# Antibody substitutions against a DUF4174 domain protein

Our target is a DUF4174 domain-containing protein from Thalassobaculum.

Target sequence: MNRRKILTLAGAGLVALAARPAQAGLLDKYRWKRRLLLVFAPVKPHPNLVVQRQRLKDAAAGLKEREVTIIEVVQDSVFVDGKLAIELNAKNLRKEFDTTIVEFNVVLIGKDGGEKLRRDEAVQVEELFKTIDAMPMRQQEMRQRGQKT

Starting antibody Fv, with heavy and light chains each numbered sequentially: VH: DVQLQESGPSLVKPSQTLSLTCSVTGDSVTNGRWSWIRKFPGNRLEYMGYVSSGGRTLYNPSLKSRISITRDTSKNQYYLDLNSVTTEDTATYYCANEPGSYWGQGTLVTVSA VL: DIVLTQSPATLSVTPGNSVSLSCRASQSIYYQLHWYQQKSHESPRLLIKYADTLMSGIPSRFSGSGSGTDFTLSINSVETEDFGMYFCQQLYSFIRTFGGGTKLEIK

Predicted structure:
Amino acid sequence: MNRRKILTLAGAGLVALAARPAQAGLLDKYRWKRRLLLVFAPVKPHPNLVVQRQRLKDAAAGLKEREVTIIEVVQDSVFVDGKLAIELNAKNLRKEFDTTIVEFNVVLIGKDGGEKLRRDEAVQVEELFKTIDAMPMRQQEMRQRGQKT
Amino acid sequence: DVQLQESGPSLVKPSQTLSLTCSVTGDSVTNGRWSWIRKFPGNRLEYMGYVSSGGRTLYNPSLKSRISITRDTSKNQYYLDLNSVTTEDTATYYCANEPGSYWGQGTLVTVSA
Amino acid sequence: DIVLTQSPATLSVTPGNSVSLSCRASQSIYYQLHWYQQKSHESPRLLIKYADTLMSGIPSRFSGSGSGTDFTLSINSVETEDFGMYFCQQLYSFIRTFGGGTKLEIK
Repeated sequence: MNRRKILTLAGAGLVALAARPAQAGLLDKYRWKRRLLLVFAPVKPHPNLVVQRQRLKDAAAGLKEREVTIIEVVQDSVFVDGKLAIELNAKNLRKEFDTTIVEFNVVLIGKDGGEKLRRDEAVQVEELFKTIDAMPMRQQEMRQRGQKT
Repeated sequence: DVQLQESGPSLVKPSQTLSLTCSVTGDSVTNGRWSWIRKFPGNRLEYMGYVSSGGRTLYNPSLKSRISITRDTSKNQYYLDLNSVTTEDTATYYCANEPGSYWGQGTLVTVSA
Repeated sequence: DIVLTQSPATLSVTPGNSVSLSCRASQSIYYQLHWYQQKSHESPRLLIKYADTLMSGIPSRFSGSGSGTDFTLSINSVETEDFGMYFCQQLYSFIRTFGGGTKLEIK
């Protein structure tokens, strides 16, 4: 196996991805469609991860209404809405979203791909919703559904 | 975009407290961690500590009893207080975000009688 | 404390030539290493994050490699604006530490 300069190869039985931003490219499918809540934890269990998971579970309807996809990066594993996503790389997600392997972080990404909120501890769902509901695109969505802002 | 700017005195007498302000625009000091770093004469960099998104702090043990980092979220500023300074605290002081994408311009603080 | 040892301390190069700068950690820091450039009278500028990830706006002649304890910053075809100080920083501990720096100067 060649490691390093592994280049722009596509071959039978072997895939090397040095120049492709694969994980960033996979998250690009959410651009303009979903808001992303990324939860980074260095270990399992982690006190903040346990708290954050419970808070998100308790607010599932509100998260669904706001079109939020939850992405957890726990040690070396990635979960999308609770399901293991073997196609996503934890190292690359940490690099893209500026976390280290020793840190807990919660990062909220808008539909425009922009970072809206970053915390180093579990976040209250009310704060997440307040942040989302202040976004212009969210306010337009609420008006289209007959809700007033 | 995100900008940081240090402000404070450029001269401090020994035994006094060095007090600096970092003014942040383009982001909230409640987003992520915000740090202080200093560069001594001779180009040695030292990480001093940070204030977290929740307002907790972590300090370099070498500065433990002398350092305090605080913030004011209504002004979007965070602060460095370094107590009981000596001439060895003469340095250029920087504020920066974590992980280090944005730095202030730096302010030289001289500790001299 | 995690100690970062940079070598050489000074590197003299003629523009157009390529160079490599070394940063060695006293223990494994995995890929948790940043490279900064600092020119005279300027703030540090983040070039490479997490060992090998080039920051937006940094010329592609800069690249980073390594993991564990041994890390390299490479500059292909050095240009006159590249002269100055280069520092590595580890992010594996919450109290970050910096290397002693390498001065890149014109030969």

Every structure and outcome here comes from a model's prediction, and none from an experiment.

## Step 1: light Q32Y

Let's begin in CDR-L1, where light Gln32 rests against target Thr100 and Ile101 and hydrogen-bonds to the Ile101 backbone. Putting tyrosine here is predicted to impair binding severely.

Tyrosine keeps those contacts, but light Tyr31 loses target Ile101, and heavy Arg33 stops packing against target Glu103 and Asp120. The bulky ring probably unsettles the surrounding fit, so we keep the parent sequence, our best design so far.

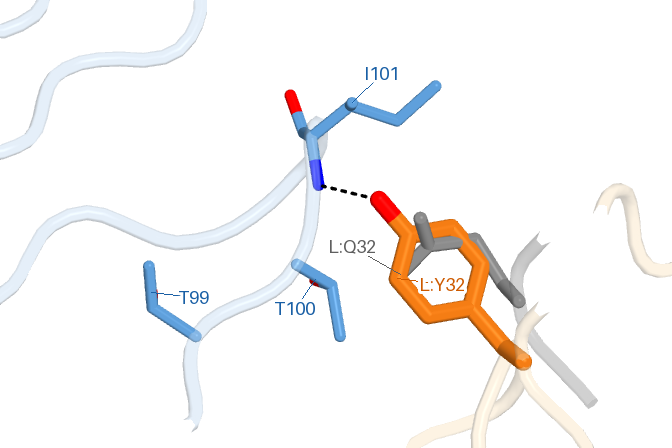
Light Q32Y beside target Thr99, Thr100 and Ile101, with the old side chain gray, the new one orange and the target blue. In every panel, a dashed line is a polar contact in that particular model; some don't hold up in repeat predictions, and the text doesn't count them.

## Step 2: light Y92Q

In CDR-L3, light Tyr92 lies against target Ile101 and Val102. Glutamine is predicted to impair binding greatly.

The model can no longer place the antibody with confidence. A flexible polar amide is probably a poor cover for two hydrophobic side chains.

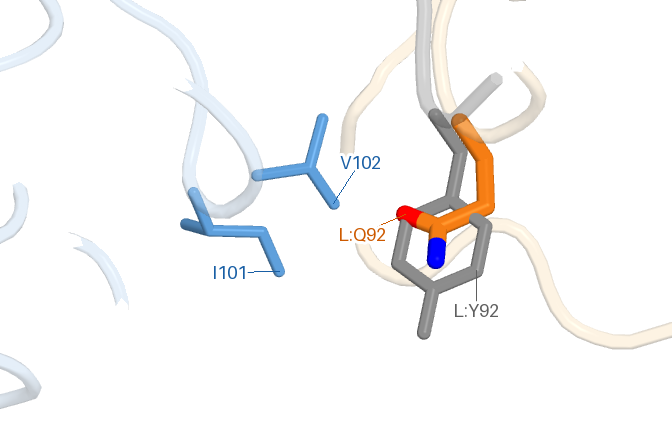
Light Y92Q, overlaid on the parent pose, near target Ile101 and Val102.

## Step 3: heavy S53V

Over in CDR-H2, heavy Ser53 touches target Arg119 and hydrogen-bonds to both the backbone and side chain of Asp120. With valine, we see a large predicted impairment of binding.

No reliable pose emerges. Valine has no hydroxyl to offer the aspartate, and its branch may crowd this polar spot.

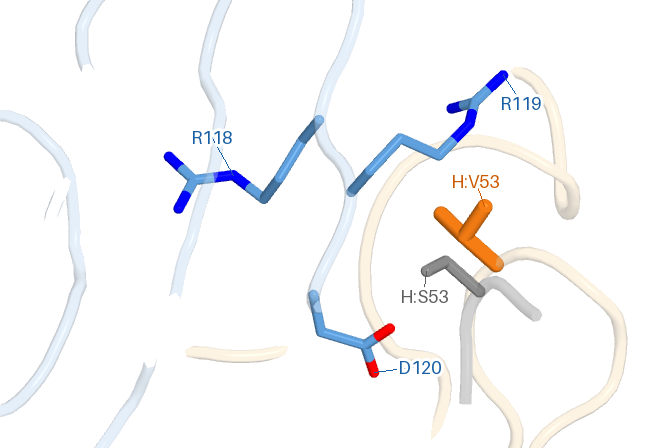
Heavy S53V with target Arg118, Arg119 and Asp120.

## Step 4: light F94V

Light Phe94, in CDR-L3, leans on target Val102 and Glu103. Shrinking it to valine is predicted to impair binding sharply.

Valine makes no lasting contact, the pose moves, and heavy Arg33 loses its packing against target Glu103. Apparently a hydrophobic side chain also needs enough reach here.

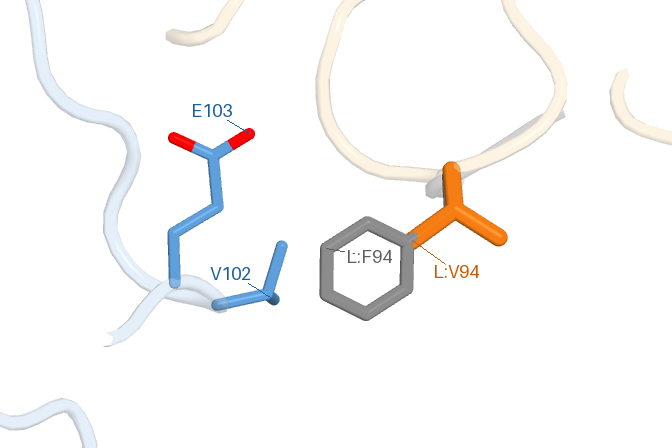
Light F94V with target Val102 and Glu103.

## Step 5: light Q32S

We return to light Gln32, on target Thr100 and Ile101, and try serine. The change is predicted to impair binding heavily.

The antibody's placement becomes uncertain. Serine is probably too short to maintain the packing and the backbone hydrogen bond, so both a larger and a smaller residue have now fared poorly.

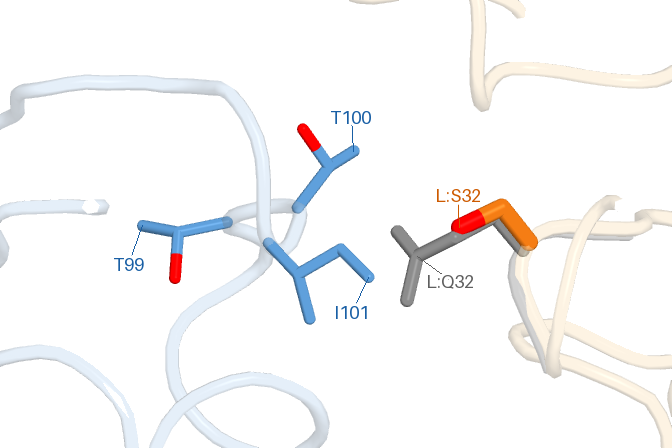
Light Q32S, overlaid on the parent pose, near target Thr99, Thr100 and Ile101.

## Step 6: light Y31H

Next door, light Tyr31 spans target Lys91 and Lys95, both in a helix, and Ile101 in the following loop. Histidine is predicted to impair binding badly.

We get no dependable complex to inspect. The smaller ring may be unable to reproduce tyrosine's fit across all three residues.

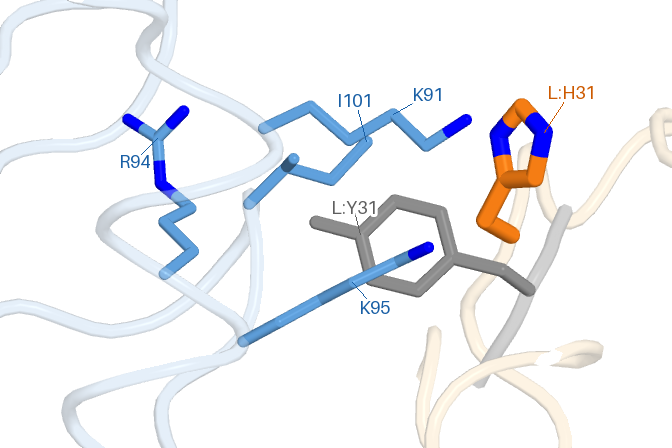
Light Y31H with target Lys91, Arg94, Lys95 and Ile101.

## Step 7: heavy R33G

Heavy Arg33, in CDR-H1, packs against target Glu103 and Asp120 and forms salt bridges with both. What does glycine do? It is predicted to impair binding profoundly.

The model finds no convincing pose. The likely cause is the loss of a positive charge linking two acidic loops, though added backbone flexibility could contribute.

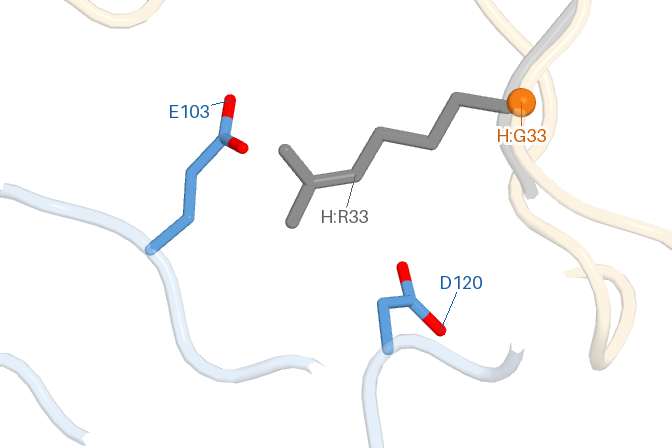
Heavy R33G, overlaid on the parent pose, near target Glu103 and Asp120.

## Step 8: light Y50R

In CDR-L2, light Tyr50 sits against target Lys95, Asp98 and Thr99. Arginine in its place is predicted to impair binding severely.

The docking is again unreliable. Although arginine could pair with the aspartate, it gives up the aromatic ring and brings positive charge near the lysine, which may cost more.

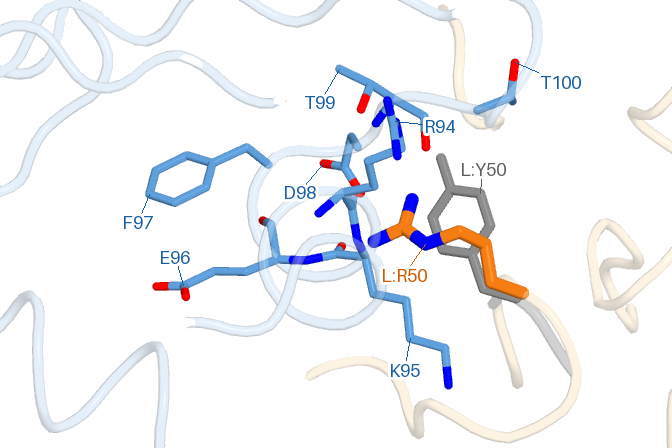
Light Y50R, overlaid on the parent pose, beside target Arg94 through Thr100.

## Step 9: light Y31I

Back at light Tyr31, which covers target Lys91, Lys95 and Ile101, we try isoleucine. The predicted result is greatly impaired binding.

No pose can be trusted. Isoleucine is hydrophobic, but it presumably lacks the length and polar tip that suit this partly charged surface.

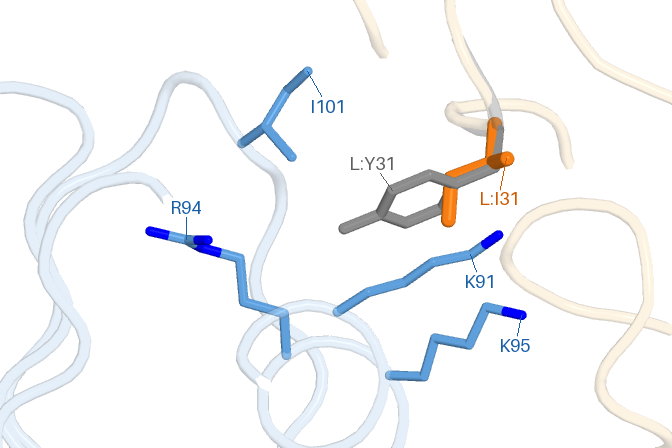
Light Y31I, overlaid on the parent pose, near target Lys91, Arg94, Lys95 and Ile101.

## Step 10: light L91Y

Light Leu91, in CDR-L3, touches target Thr100. Tyrosine is predicted to impair binding, though less drastically than the earlier substitutions.

The ring still meets Thr100 and gains no new partner. The contacts don't explain the decline, but the extra bulk may fit awkwardly.

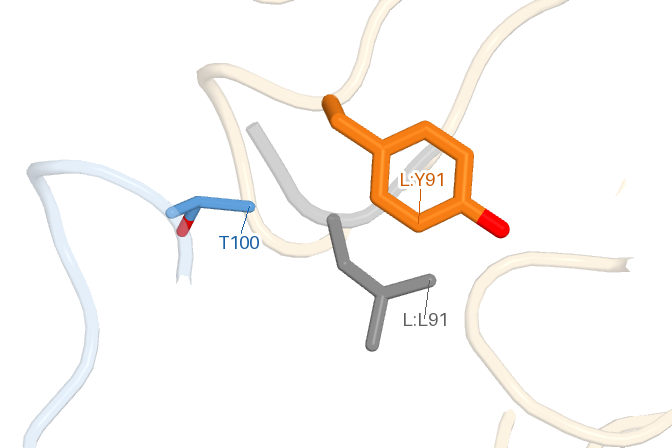
Light L91Y beside target Thr100.

## Step 11: light Y31F

Now we remove only the hydroxyl from light Tyr31, the residue lying on target Lys91, Lys95 and Ile101. Phenylalanine is predicted to impair binding sharply.

As with histidine and isoleucine, the model cannot settle on a complex. Together, the three suggest that the position needs both the full ring and its hydroxyl, although the parent shows no hydrogen bond from that hydroxyl to the target.

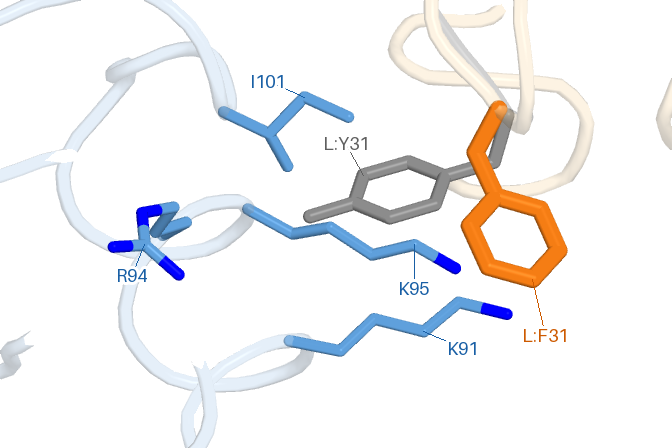
Light Y31F, overlaid on the parent pose, near target Lys91, Arg94, Lys95 and Ile101.

## Step 12: light Q32E

Consider light Gln32 again, with its packing on target Thr100 and Ile101 and its bond to the Ile101 backbone. Glutamate is predicted to improve binding, and this variant becomes the parent sequence.

Glutamate keeps all those contacts while the pose shifts. Light Tyr50 gains hydrogen bonds to target Lys95, through backbone, and to Asp98, while light Leu91 lets go of target Thr100. Unlike tyrosine or serine, glutamate preserves glutamine's shape, and its charge may strengthen the bond to a backbone NH. The benefit could also come from the adjusted pose.

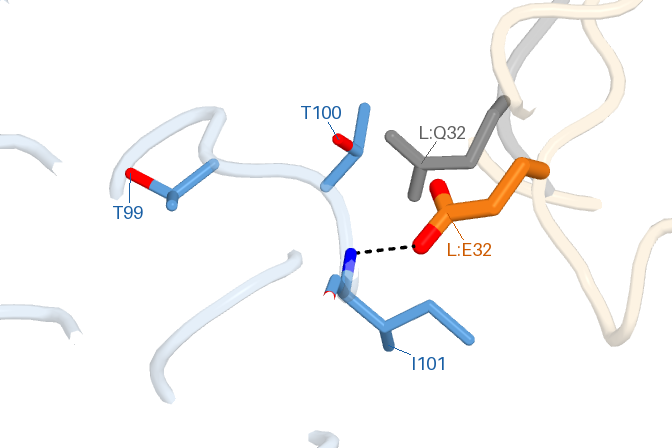
Light Q32E with target Thr99, Thr100 and Ile101.

## Step 13: heavy R56K

Heavy Arg56, in CDR-H2, began with salt bridges to target Asp120 and Glu121, but in the current parent it only grazes Glu121. Lysine is predicted to improve binding, so we carry it forward alongside light Q32E.

Lysine forms a salt bridge with Glu121, while heavy Arg33 loses its packing against target Glu103 but keeps that salt bridge. The shorter side chain probably places its charge better in the shifted pose.

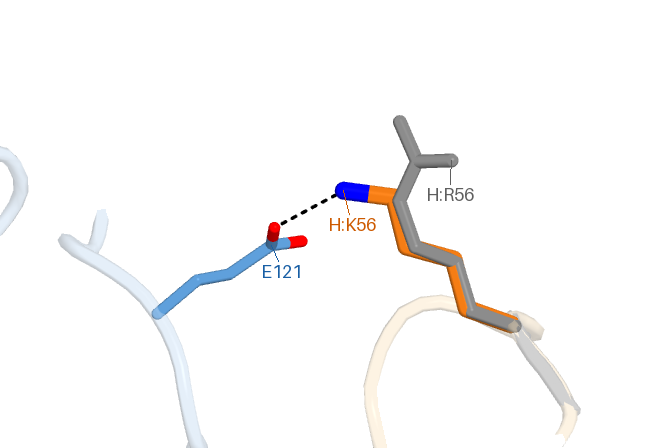
Heavy R56K beside target Glu121.

## Step 14: heavy G54S

Nearby, heavy Gly54 just brushes target Asp120 and Glu121. Serine is predicted to leave binding about the same, and the parent sequence stands.

Serine does add a hydrogen bond to Glu121. Perhaps that bond merely replaces one to water, or is offset by the loss of glycine's flexibility.

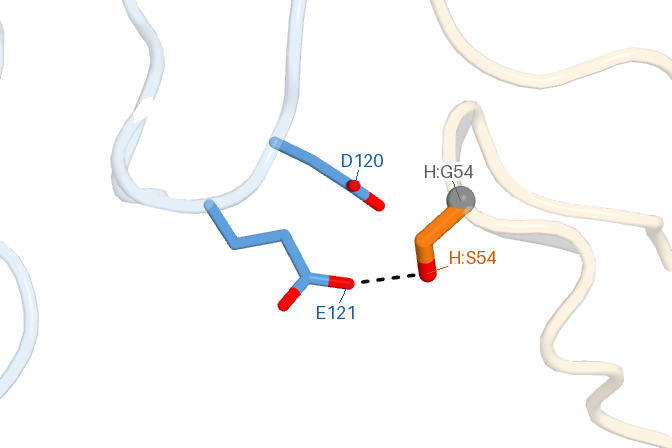
Heavy G54S with target Asp120 and Glu121.

## Step 15: light R96D

Light Arg96, in CDR-L3, forms a salt bridge with target Glu103. Reversing the charge with aspartate is predicted to impair binding severely.

The complex loses any well-defined pose. We have removed a bridge and probably set two negative charges against each other.

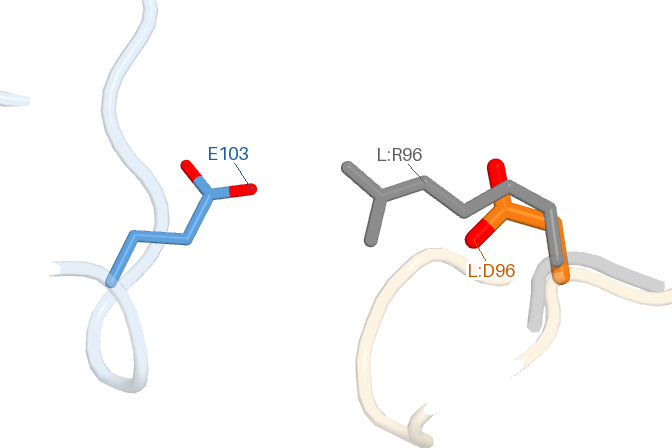
Light R96D, overlaid on the parent pose, near target Glu103.

## Step 16: heavy S101R

Heavy Ser101, in CDR-H3, has no persistent contact with the target. With arginine, predicted binding is essentially unchanged.

Even this long side chain finds no regular partner, which likely explains the indifference. We keep serine.

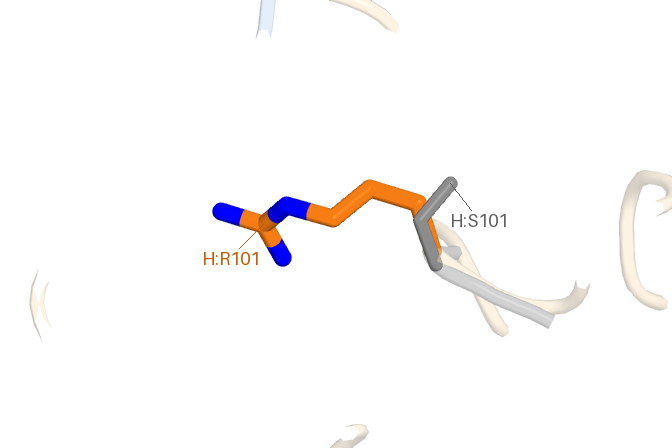
Heavy S101R, with no target residue close enough to draw.

## Step 17: heavy V29I

Heavy Val29, in CDR-H1, also makes no consistent contact with the target. Isoleucine has no appreciable effect on predicted binding.

It likewise stays off the interface, where an extra methyl group seems to matter little. Valine remains.

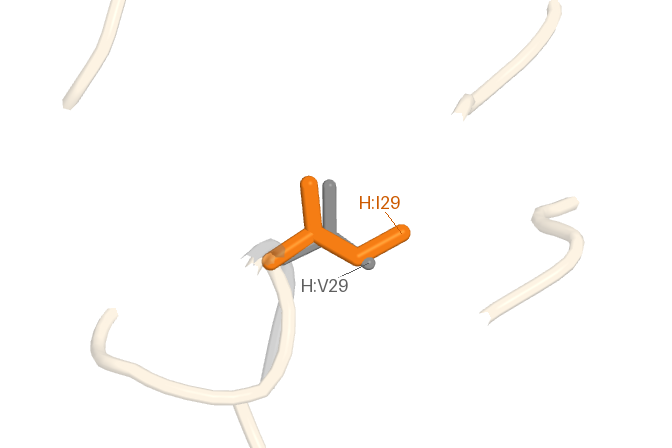
Heavy V29I, with no target residue near enough to show.

## The resulting design

The best design carries light Q32E and heavy R56K. Its interface is modelled with confidence, and together the substitutions are predicted to improve binding greatly over the start.

Final sequence: VH: DVQLQESGPSLVKPSQTLSLTCSVTGDSVTNGRWSWIRKFPGNRLEYMGYVSSGGKTLYNPSLKSRISITRDTSKNQYYLDLNSVTTEDTATYYCANEPGSYWGQGTLVTVSA VL: DIVLTQSPATLSVTPGNSVSLSCRASQSIYYELHWYQQKSHESPRLLIKYADTLMSGIPSRFSGSGSGTDFTLSINSVETEDFGMYFCQQLYSFIRTFGGGTKLEIK

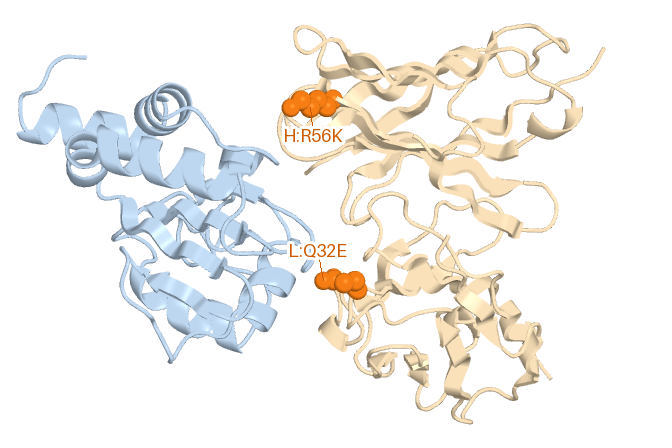
The final complex, with the target pale blue, the antibody pale orange and the side chains of light Q32E and heavy R56K as orange spheres.

## What this target wants from a binder

Along target Lys91 to Glu103, the predictions favor aromatic cover: tyrosine at light 31, 50 and 92, and phenylalanine at light 94. At light 32 they favor a side chain of glutamine's size that bonds to the target Ile101 backbone, with glutamate the best of those tried.

For the target's acidic residues, they favor well-placed positive charges: light Arg96 on Glu103, heavy Arg33 between Glu103 and Asp120, and heavy Lys56 on Glu121. Target Asp120 also suits the small, polar heavy Ser53.

Other contacts appear in both the starting and final models but go untested. Heavy residues 30 to 32 hydrogen-bond to the target strand at Arg118 and Arg119, and light Lys49 and Asp52 pair with target Asp98 and Lys95, respectively.

The predictions argue against replacing those aromatics, even conservatively at light 31, and against resizing light 32, enlarging light 91, making heavy 53 hydrophobic, or removing the positive charges facing target Glu103. Substitutions that never reach the target bring no predicted gain here, and an extra hydrogen bond need not bring one either.